# Shaping a nanobody against a helix-turn-helix regulator

Our target is a helix-turn-helix transcriptional regulator from Actinomycetes, possibly just one domain of the full protein.

Here is its sequence: MDESSPTKRGAHFTTPSLGELFREARRSAGLSAQSVAEASGLSIDTVRSIESGRTVSPAFTTVARLASVLEMSLDRMSEAAQVDERDS

And here is our starting nanobody: QVQLVESGGGLVQPGGSLRLSCAASGSIDFIYTMGWYRQAPGEQRESVASMNPVGSPKYADSVKGRFTISRDNAKNTVALQMNSLKPEDTAVYYCHADIETDDGDGDYWGQGTQVTVSS

Structure prediction before any mutation:
């Protein structure tokens, strides 16, 4: 019995960046970048820039719009930030 | 359609070096993370290294200081320079890319390339 599953990064010990967290949330929800941009009132380039890491420090209101559309957990985002701070 | 084409695997002595390369081609709207995974017989598949589009790398603890990931966004390529290779690095290495296309987003994988470190 050999189950060839796609990569599961959520249980791996690598802490995702904020952009990676948004990207993974959007993919898990099955939403296109275009539909998320429309629902959040952002341009598709803004969504891609945040998810790719091109926008290093997005405005809080931008993050809040994306998190709301993607129904992201504030605990998950706060936990990632705390882990990064402790490791430095 | 999107394809990942790998090269660079092979047999090497302990302490040796090897460079893996992977190029993505096809109808690509955007490439997010590119990277490398590996799987040894009887082991779980694991992430080895990844790099986001702006060049920020991540490494598994077991390869830090020995492996270096690099990415060329103009060519849609990712490479893994593997130095100070150990028998424990023996595995099939898979290129991975998170790619956006007109039909939606997807994970794409290379065919896998064998790396064998043997004395």
């Amino acid at each position: 019995m050999d189950e060839s599953s796609p990569t599961k990064r959520g249980a791996h010990f690598t802490t995702p960046s904020l952009g990676e967290l948004f990207r993974e949330a959007r993919r898990s929800a099955g939403l296109s970048a275009q539909s998320v941009a429309e629902a959040s009132g952002l341009s598709i380039d803004t969504v891609r820039s945040i998810e790719s890491g091109r926008t290093v420090s997005p405005a809080f209101t931008t993050v809040a719009r994306l998190a709301s559309v993607l129904e992201m957990s504030l605990d998950r985002m706060s936990e990632a930030a705390q882990v990064d701070e402790r490791d430095s | 359609q999107v394809q990942l084409v790998e090269s660079g695997g092979g047999l090497v002595q302990p302490g040796g070096s090897l460079r893996l390369s992977c190029a993505a081609s096809g109808s690509i709207d955007f490439i997010y993370t590119m990277g490398w995974y590996r799987q040894a017989p009887g082991e779980q598949r694991e992430s080895v290294a990844s790099m986001n589009p702006v060049g920020s790398p991540k490494y598994a603890d077991s390869v830090k200081g020995r492996f270096t990931i690099s990415r060329d966004n103009a060519k849609n390529t990712v490479a893994l320079q593997m130095n100070s290779l150990k028998p424990e690095d023996t595995a099939v290495y898979y290129c991975h890319a998170d790619i956006e296309t007109d039909d939606g987003d997807g994970d794409y994988w290379g065919q896998g390339t064998q790396v064998t470190v043997s004395s």

We number each chain sequentially, without an antibody numbering scheme. Every structure and every effect on binding you will meet is computed, not measured.

The site has a basic, helical face, where the target's Arg23, Arg26, Arg27 and Arg48 meet acidic residues of the nanobody's CDR3. CDR1 lies against the target's Glu51 and Ser52, while CDR2 reaches Glu20 and the loop carrying Gly53 and Arg54. All mutations are in the nanobody, and each mutant is built on and compared with the best design so far, which we call the template.

## 1. S50Y and D107E

We begin with Ser50 in CDR2, which has no lasting contact with the target, and Asp107 in CDR3, which forms a salt bridge with the target's Arg27. For S50Y with D107E, the model expects binding to fall.

It cannot place this mutant reliably, so we keep the template. Glutamate preserves the charge, but its extra length may spoil the pairing, or the tyrosine may be too bulky.

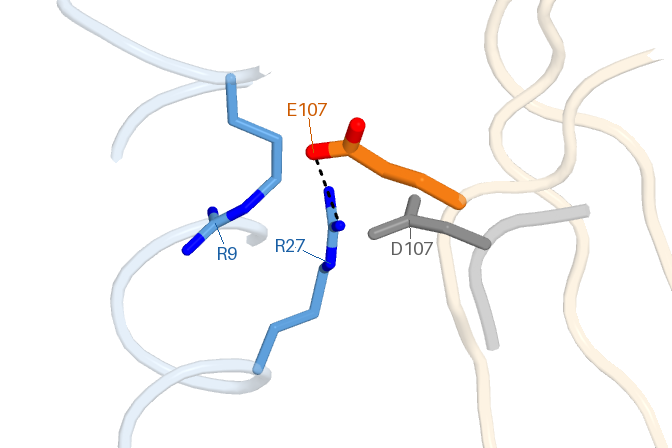
D107E with the target's Arg9 and Arg27, showing the old side chain in gray, the new one in orange and target residues in blue. These views use one predicted model apiece and draw its polar contacts as dashes; only those that persist from model to model count as bonds in the text.

## 2. V54F and D98T

Val54 in CDR2 rests on the target's Gly53 and Arg54. Asp98 in CDR3 pairs with the target's Arg23 and Arg27, also packing against the latter. With V54F and D98T in place, predicted binding falls.

No dependable pose emerges. Threonine cannot form salt bridges, and phenylalanine may crowd the target's loop; either could explain the loss.

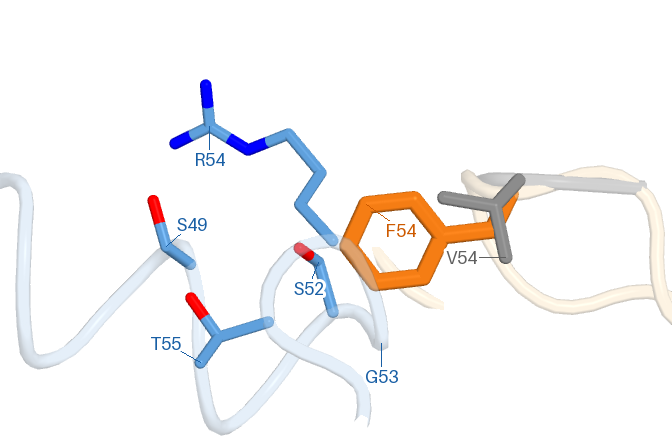
V54F, overlaid on the template's pose, with target residues Ser52, Gly53 and Arg54.

## 3. N52G and D98I

Now we take Asn52 in CDR2, which only grazes the target's Ser52, together with Asp98, the partner of its Arg23 and Arg27. Per the model, N52G with D98I probably impairs recognition of the target.

The docking is uncertain. A hydrocarbon side chain offers arginines no countercharge, though glycine might also loosen CDR2.

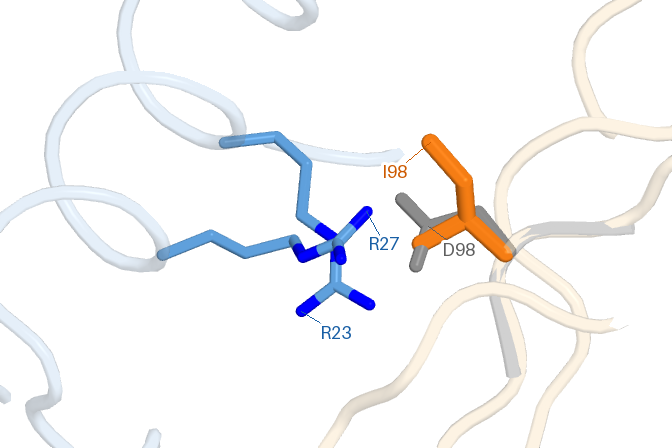
D98I, overlaid on the template's pose, with the target's Arg23 and Arg27.

## 4. Y32R

Tyr32 in CDR1 packs against the target's Arg23, Glu51 and Ser52, and hydrogen-bonds to Glu51. For Y32R, the model expects binding to drop.

We get no trustworthy complex, and here a single mutation is responsible. Arginine could in principle pair with the target's Glu51, but it gives up the flat ring and brings positive charge into an already basic neighborhood.

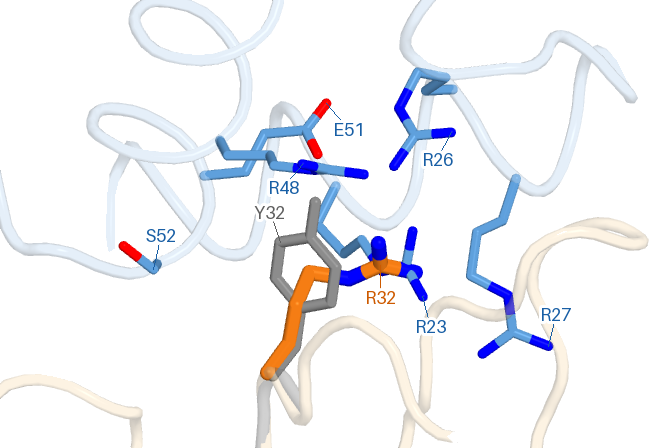
Y32R, overlaid on the template's pose, with target residues including Arg23, Arg26, Glu51 and Ser52.

## 5. N52E, V54F, D98I and D105E

This mutant alters Asn52 and Val54, by the target's Ser52 and its adjoining loop, and Asp98, which bridges to Arg23 and Arg27. It also alters Asp105 in CDR3, which lies against the target's Arg23 and pairs with it and Arg26. With N52E, V54F, D98I and D105E in place, computed binding weakens.

The pose is unresolved. Losing the charge at position 98 is a plausible cause, but we cannot separate four simultaneous mutations.

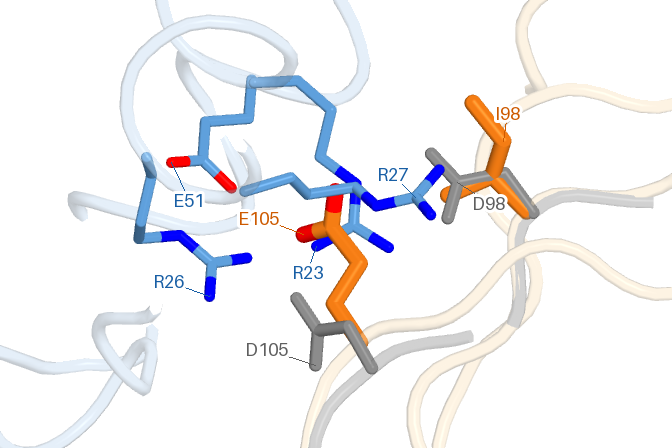
D105E and D98I, overlaid on the template's pose, with the target's Arg23, Arg26, Arg27 and Glu51.

## 6. F30I and N52T

Phe30 in CDR1 packs against the target's Arg48 and Ser52, and the nanobody's Asn52 brushes that same serine. Per the model, F30I with N52T probably enhances recognition of the target, and this becomes our template.

The new contacts are light: Ile30 skims the target's Arg48 and Ser52, and Thr52 its Glu20 and Ser52. But notice that the nanobody's Asp29 gains a salt bridge with Arg48. Perhaps the smaller isoleucine makes room for that pairing, although threonine may contribute. The gain comes despite the nanobody's Glu100 now sitting near the target's like-charged Glu51.

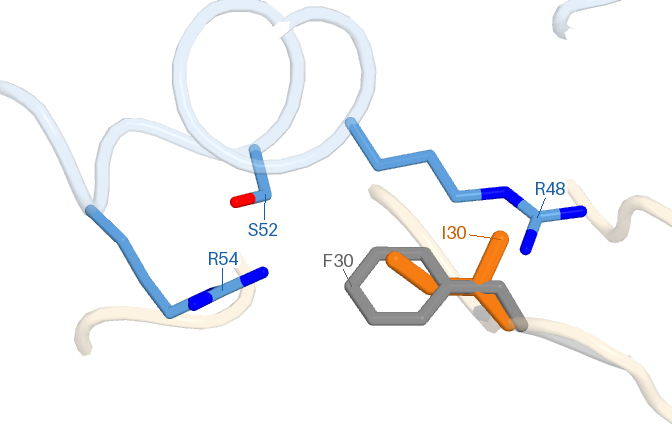
F30I with the target's Arg48, Ser52 and Arg54.

## 7. D107Q

We return to Asp107 and its salt bridge with the target's Arg27. For D107Q, the model expects binding to fall sharply.

It finds no convincing pose. Glutamine can still hydrogen-bond, but it is neutral and longer. Since the earlier mutant carrying glutamate also lost ground, this position may need both aspartate's charge and its short reach.

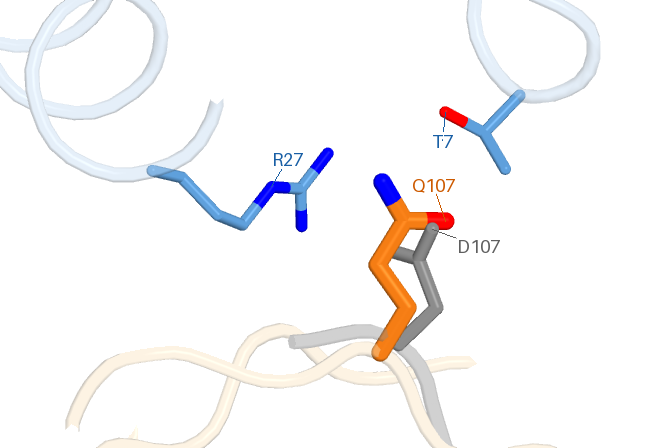
D107Q, overlaid on the template's pose, with the target's Thr7 and Arg27.

## 8. V54N and D107Y

Val54 sits on the target's Gly53 and Arg54, while Asp107 pairs with its Arg27. With V54N and D107Y in place, predicted binding drops steeply.

The model cannot settle on an arrangement. Replacing Asp107 was costly by itself, so tyrosine could account for this result, leaving asparagine's effect unknown.

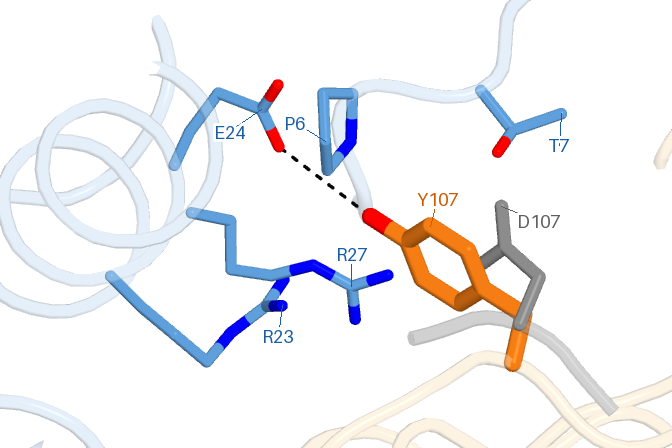
D107Y with target residues including Arg23, Glu24 and Arg27.

## 9. P53Y, V54G, S56L and P57T

Here a stretch of CDR2 changes. Pro53 packs against the target's Ser52, and Val54 against its Gly53 and Arg54; Ser56 and Pro57 have no persistent contacts. Per the model, the combination of P53Y, V54G, S56L and P57T probably improves recognition, so we carry all four forward.

Tyr53 covers the target's Ser52 and Arg54, and Gly54 makes a backbone-to-backbone hydrogen bond with that serine. Leu56 packs against Glu85 and Asp87 in the target's tail, where Thr57 just reaches Asp87. The nanobody's Glu100 also no longer sits close to the target's Glu51. Removing prolines and adding glycine may let the loop mold itself to the surface, but the credit belongs to the set.

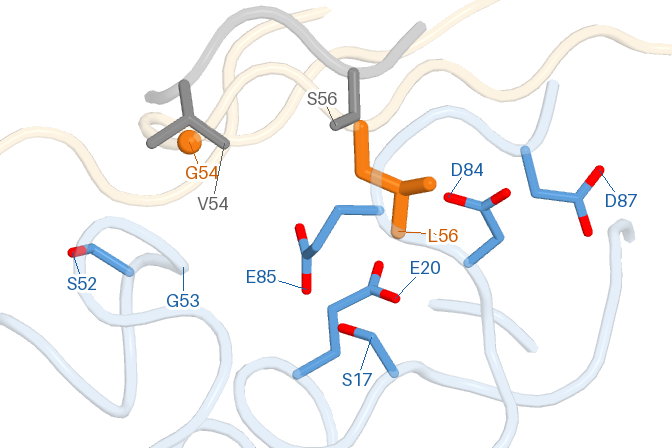
V54G and S56L with target residues including Ser52, Gly53, Glu85 and Asp87.

## 10. D98T and D105P

Back in CDR3, Asp98 pairs with the target's Arg23 and Arg27, and Asp105 with its Arg23 and Arg26. For D98T with D105P, the model expects a large fall in binding.

No reliable complex is found. Both charges facing Arg23 disappear, which probably matters, and proline may also distort the loop.

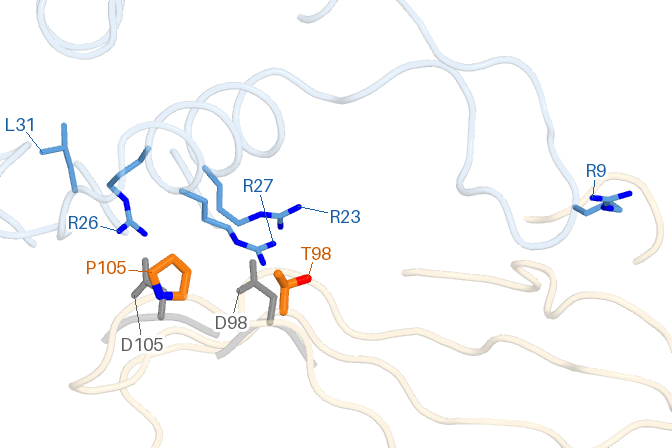
D105P and D98T with target residues including Arg23, Arg26 and Arg27.

## 11. D98L and D105E

We stay with the same aspartates, facing the target's Arg23, Arg26 and Arg27. With D98L and D105E in place, computed binding falls a long way.

Placement is again doubtful. Keeping an acid at position 105 is not enough here, perhaps because leucine leaves the arginines short of a partner, or because glutamate overreaches.

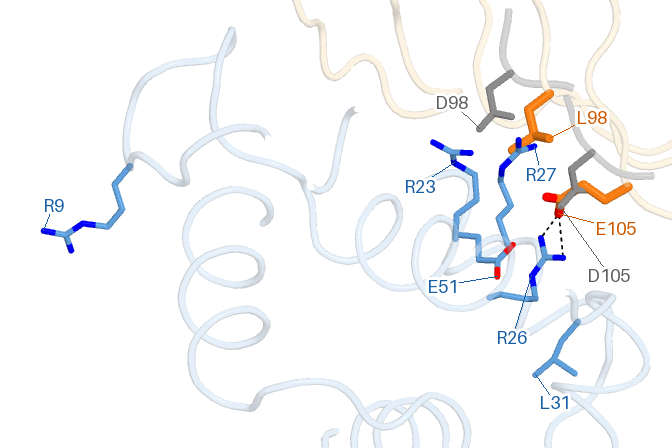
D105E and D98L with target residues including Arg23, Arg26, Arg27 and Glu51.

## 12. Y32K and T52K

In this template, Tyr32 keeps its packing and hydrogen-bonds to the target's Arg26 and Glu51, while Thr52 rests on the target's Glu20. Per the model, Y32K with T52K probably impairs recognition severely.

The mutant has no well-defined pose. Although each lysine replaces a residue beside a target glutamate, Lys32 likely shares arginine's problem: no ring, and a positive charge among positive charges. We cannot judge Lys52 separately.

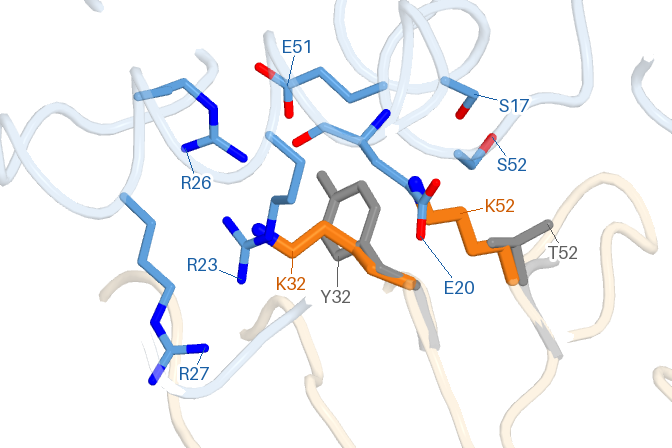
Y32K and T52K, overlaid on the template's pose, with target residues including Glu20, Arg23, Arg26 and Glu51.

## 13. K58R

Lys58 in CDR2 forms a salt bridge with the target's Glu20 and packs against its Phe13. For K58R, the model expects binding to rise substantially, and we adopt this as the template.

Arg58 keeps the bridge to Glu20, packs against and hydrogen-bonds to the target's Thr14, and bonds to the backbone of its Thr15. The Phe13 contacts, from this position and from the nanobody's Ser47, are lost. Arginine's broad guanidinium group can donate hydrogen bonds in several directions, which probably lets it hold the helix and the preceding loop together.

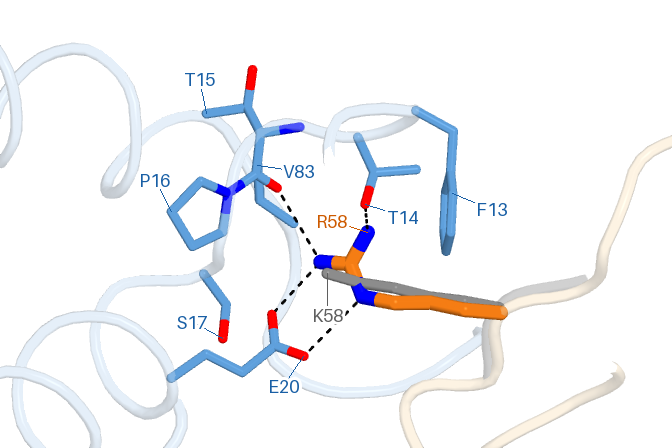
K58R with target residues including Phe13, Thr14, Thr15 and Glu20.

## 14. D103S

Asp103 lies in CDR3 and makes no sustained contact with the target. With D103S in place, predicted binding stays about level, so the template stands.

Serine does not engage the target either. This suggests that the loop's acids matter through specific pairings more than through overall charge.

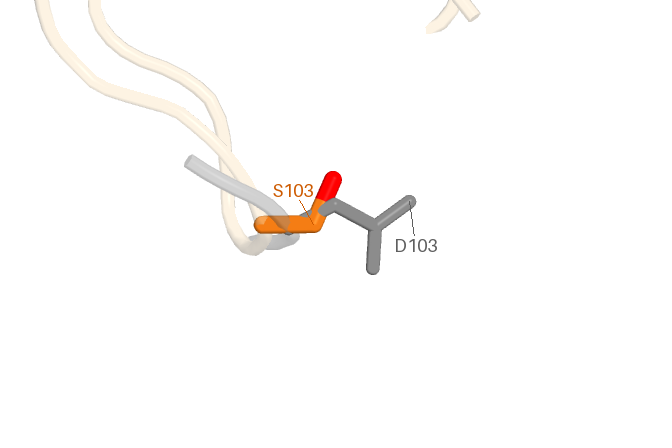
D103S, with no target residue near enough to be drawn.

## 15. Y53P, G54F, R58K and E100Y

Tyr53 and Gly54 hold the target's Ser52 region, and Arg58 engages its Thr14, Thr15 and Glu20. Glu100 in CDR3 pairs with the target's Arg26 and Arg48. Per the model, Y53P, G54F, R58K and E100Y together probably weaken recognition greatly.

No credible pose remains. Returning to lysine undoes a large predicted gain, while a stiffer, bulkier CDR2 and the missing acid could each add to the loss.

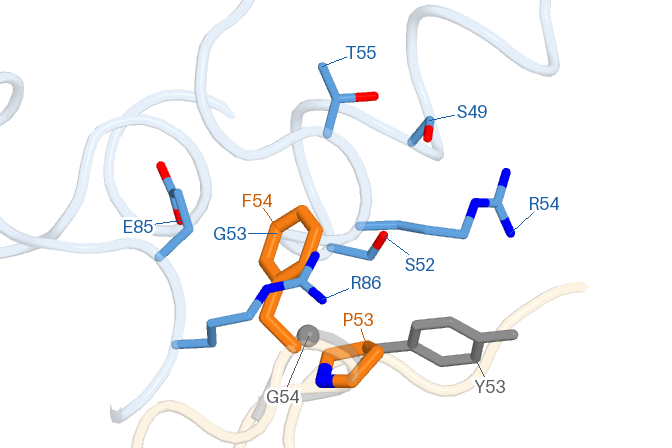
G54F and Y53P, overlaid on the template's pose, with target residues including Ser52, Gly53, Arg54 and Glu85.

## 16. D29W

Asp29 in CDR1 both packs against the target's Arg48 and forms a salt bridge with it. For D29W, the model expects binding to decline.

Trp29 still lies against Arg48, but the salt bridge is gone. An aromatic ring can be a good neighbor for arginine, yet here it apparently does not make up for the charge.

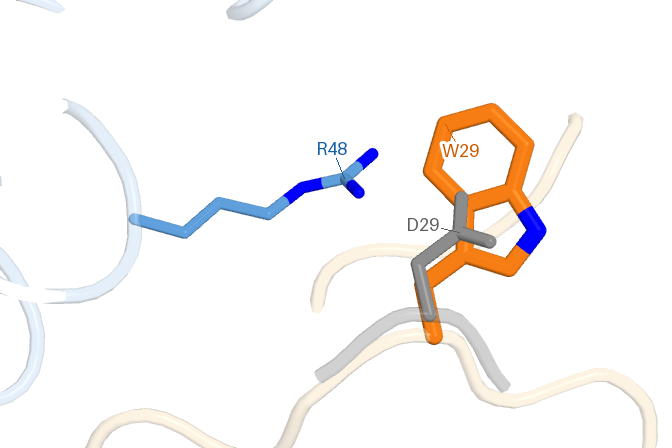
D29W with the target's Arg48.

## 17. Y32G, G55S, D98Y and E100D

Tyr32 sits among the target's Arg23, Arg26, Glu51 and Ser52, and Gly55 in CDR2 bonds backbone to backbone with its Asp87. Asp98 and Glu100 pair with the target's arginines. With Y32G, G55S, D98Y and E100D in place, modelled binding falls heavily.

The complex cannot be placed with confidence. Losing the ring at position 32 and the charge at 98 fits our earlier results, though the subtler mutations may contribute too.

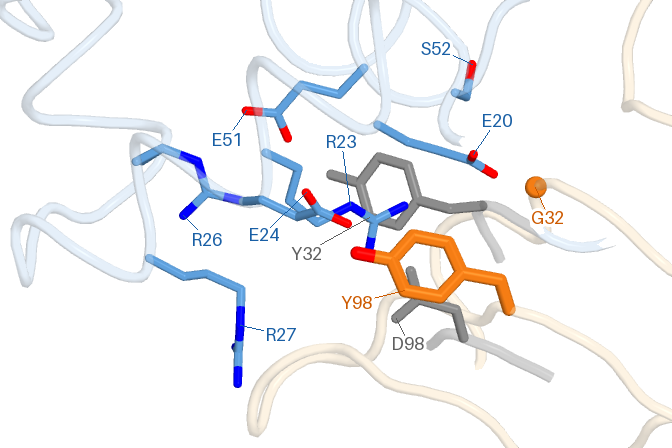
Y32G and D98Y with target residues including Arg23, Arg26, Arg27, Glu51 and Ser52.

## What the target wants

Our best design is mutant 13, carrying F30I, N52T, P53Y, V54G, S56L, P57T and K58R. It has a confidently modelled interface and is predicted to bind far better than the start.

Here is its sequence: QVQLVESGGGLVQPGGSLRLSCAASGSIDIIYTMGWYRQAPGEQRESVASMTYGGLTRYADSVKGRFTISRDNAKNTVALQMNSLKPEDTAVYYCHADIETDDGDGDYWGQGTQVTVSS

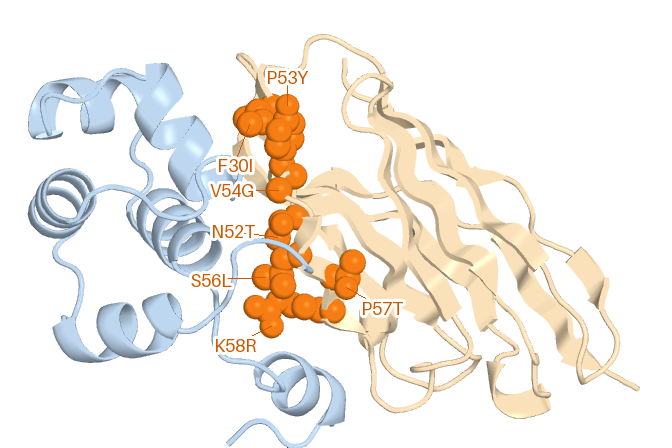
The final complex, with the target in pale blue, the nanobody in pale orange and side chains that differ from the start as orange spheres.

So what do the predictions favor? First, acids facing the target's arginines: Asp29 for Arg48, Asp98 for Arg23 and Arg27, Glu100 for Arg26 and Arg48, Asp105 for Arg23 and Arg26, and Asp107 for Arg27. Single mutations support positions 29 and 107, whereas the other three only ever change in company. Beside this cluster, the predictions favor tyrosine at position 32, combining a ring for packing with a hydroxyl for hydrogen bonding.

Second, they favor arginine at position 58, where it reaches the target's Thr14, Thr15 and Glu20. The rest of CDR2 is supported in combination: Thr52 against the target's Glu20, Tyr53 against its Ser52 and Arg54, Gly54 and Gly55 making backbone bonds, and Thr57 now hydrogen-bonding to its Asp87. Leu56 comes with that set but has no steady contact in the final model. In CDR1, the compact Ile30 rests on the target's Arg48.

Finally, the predictions argue against neutralizing the paired acids, putting positive charge at position 32, or assuming that a like-charged substitute is equivalent. Phenylalanine at position 54 appears only in losing mutants, though never alone. Position 103, away from the target, appears free to take a serine.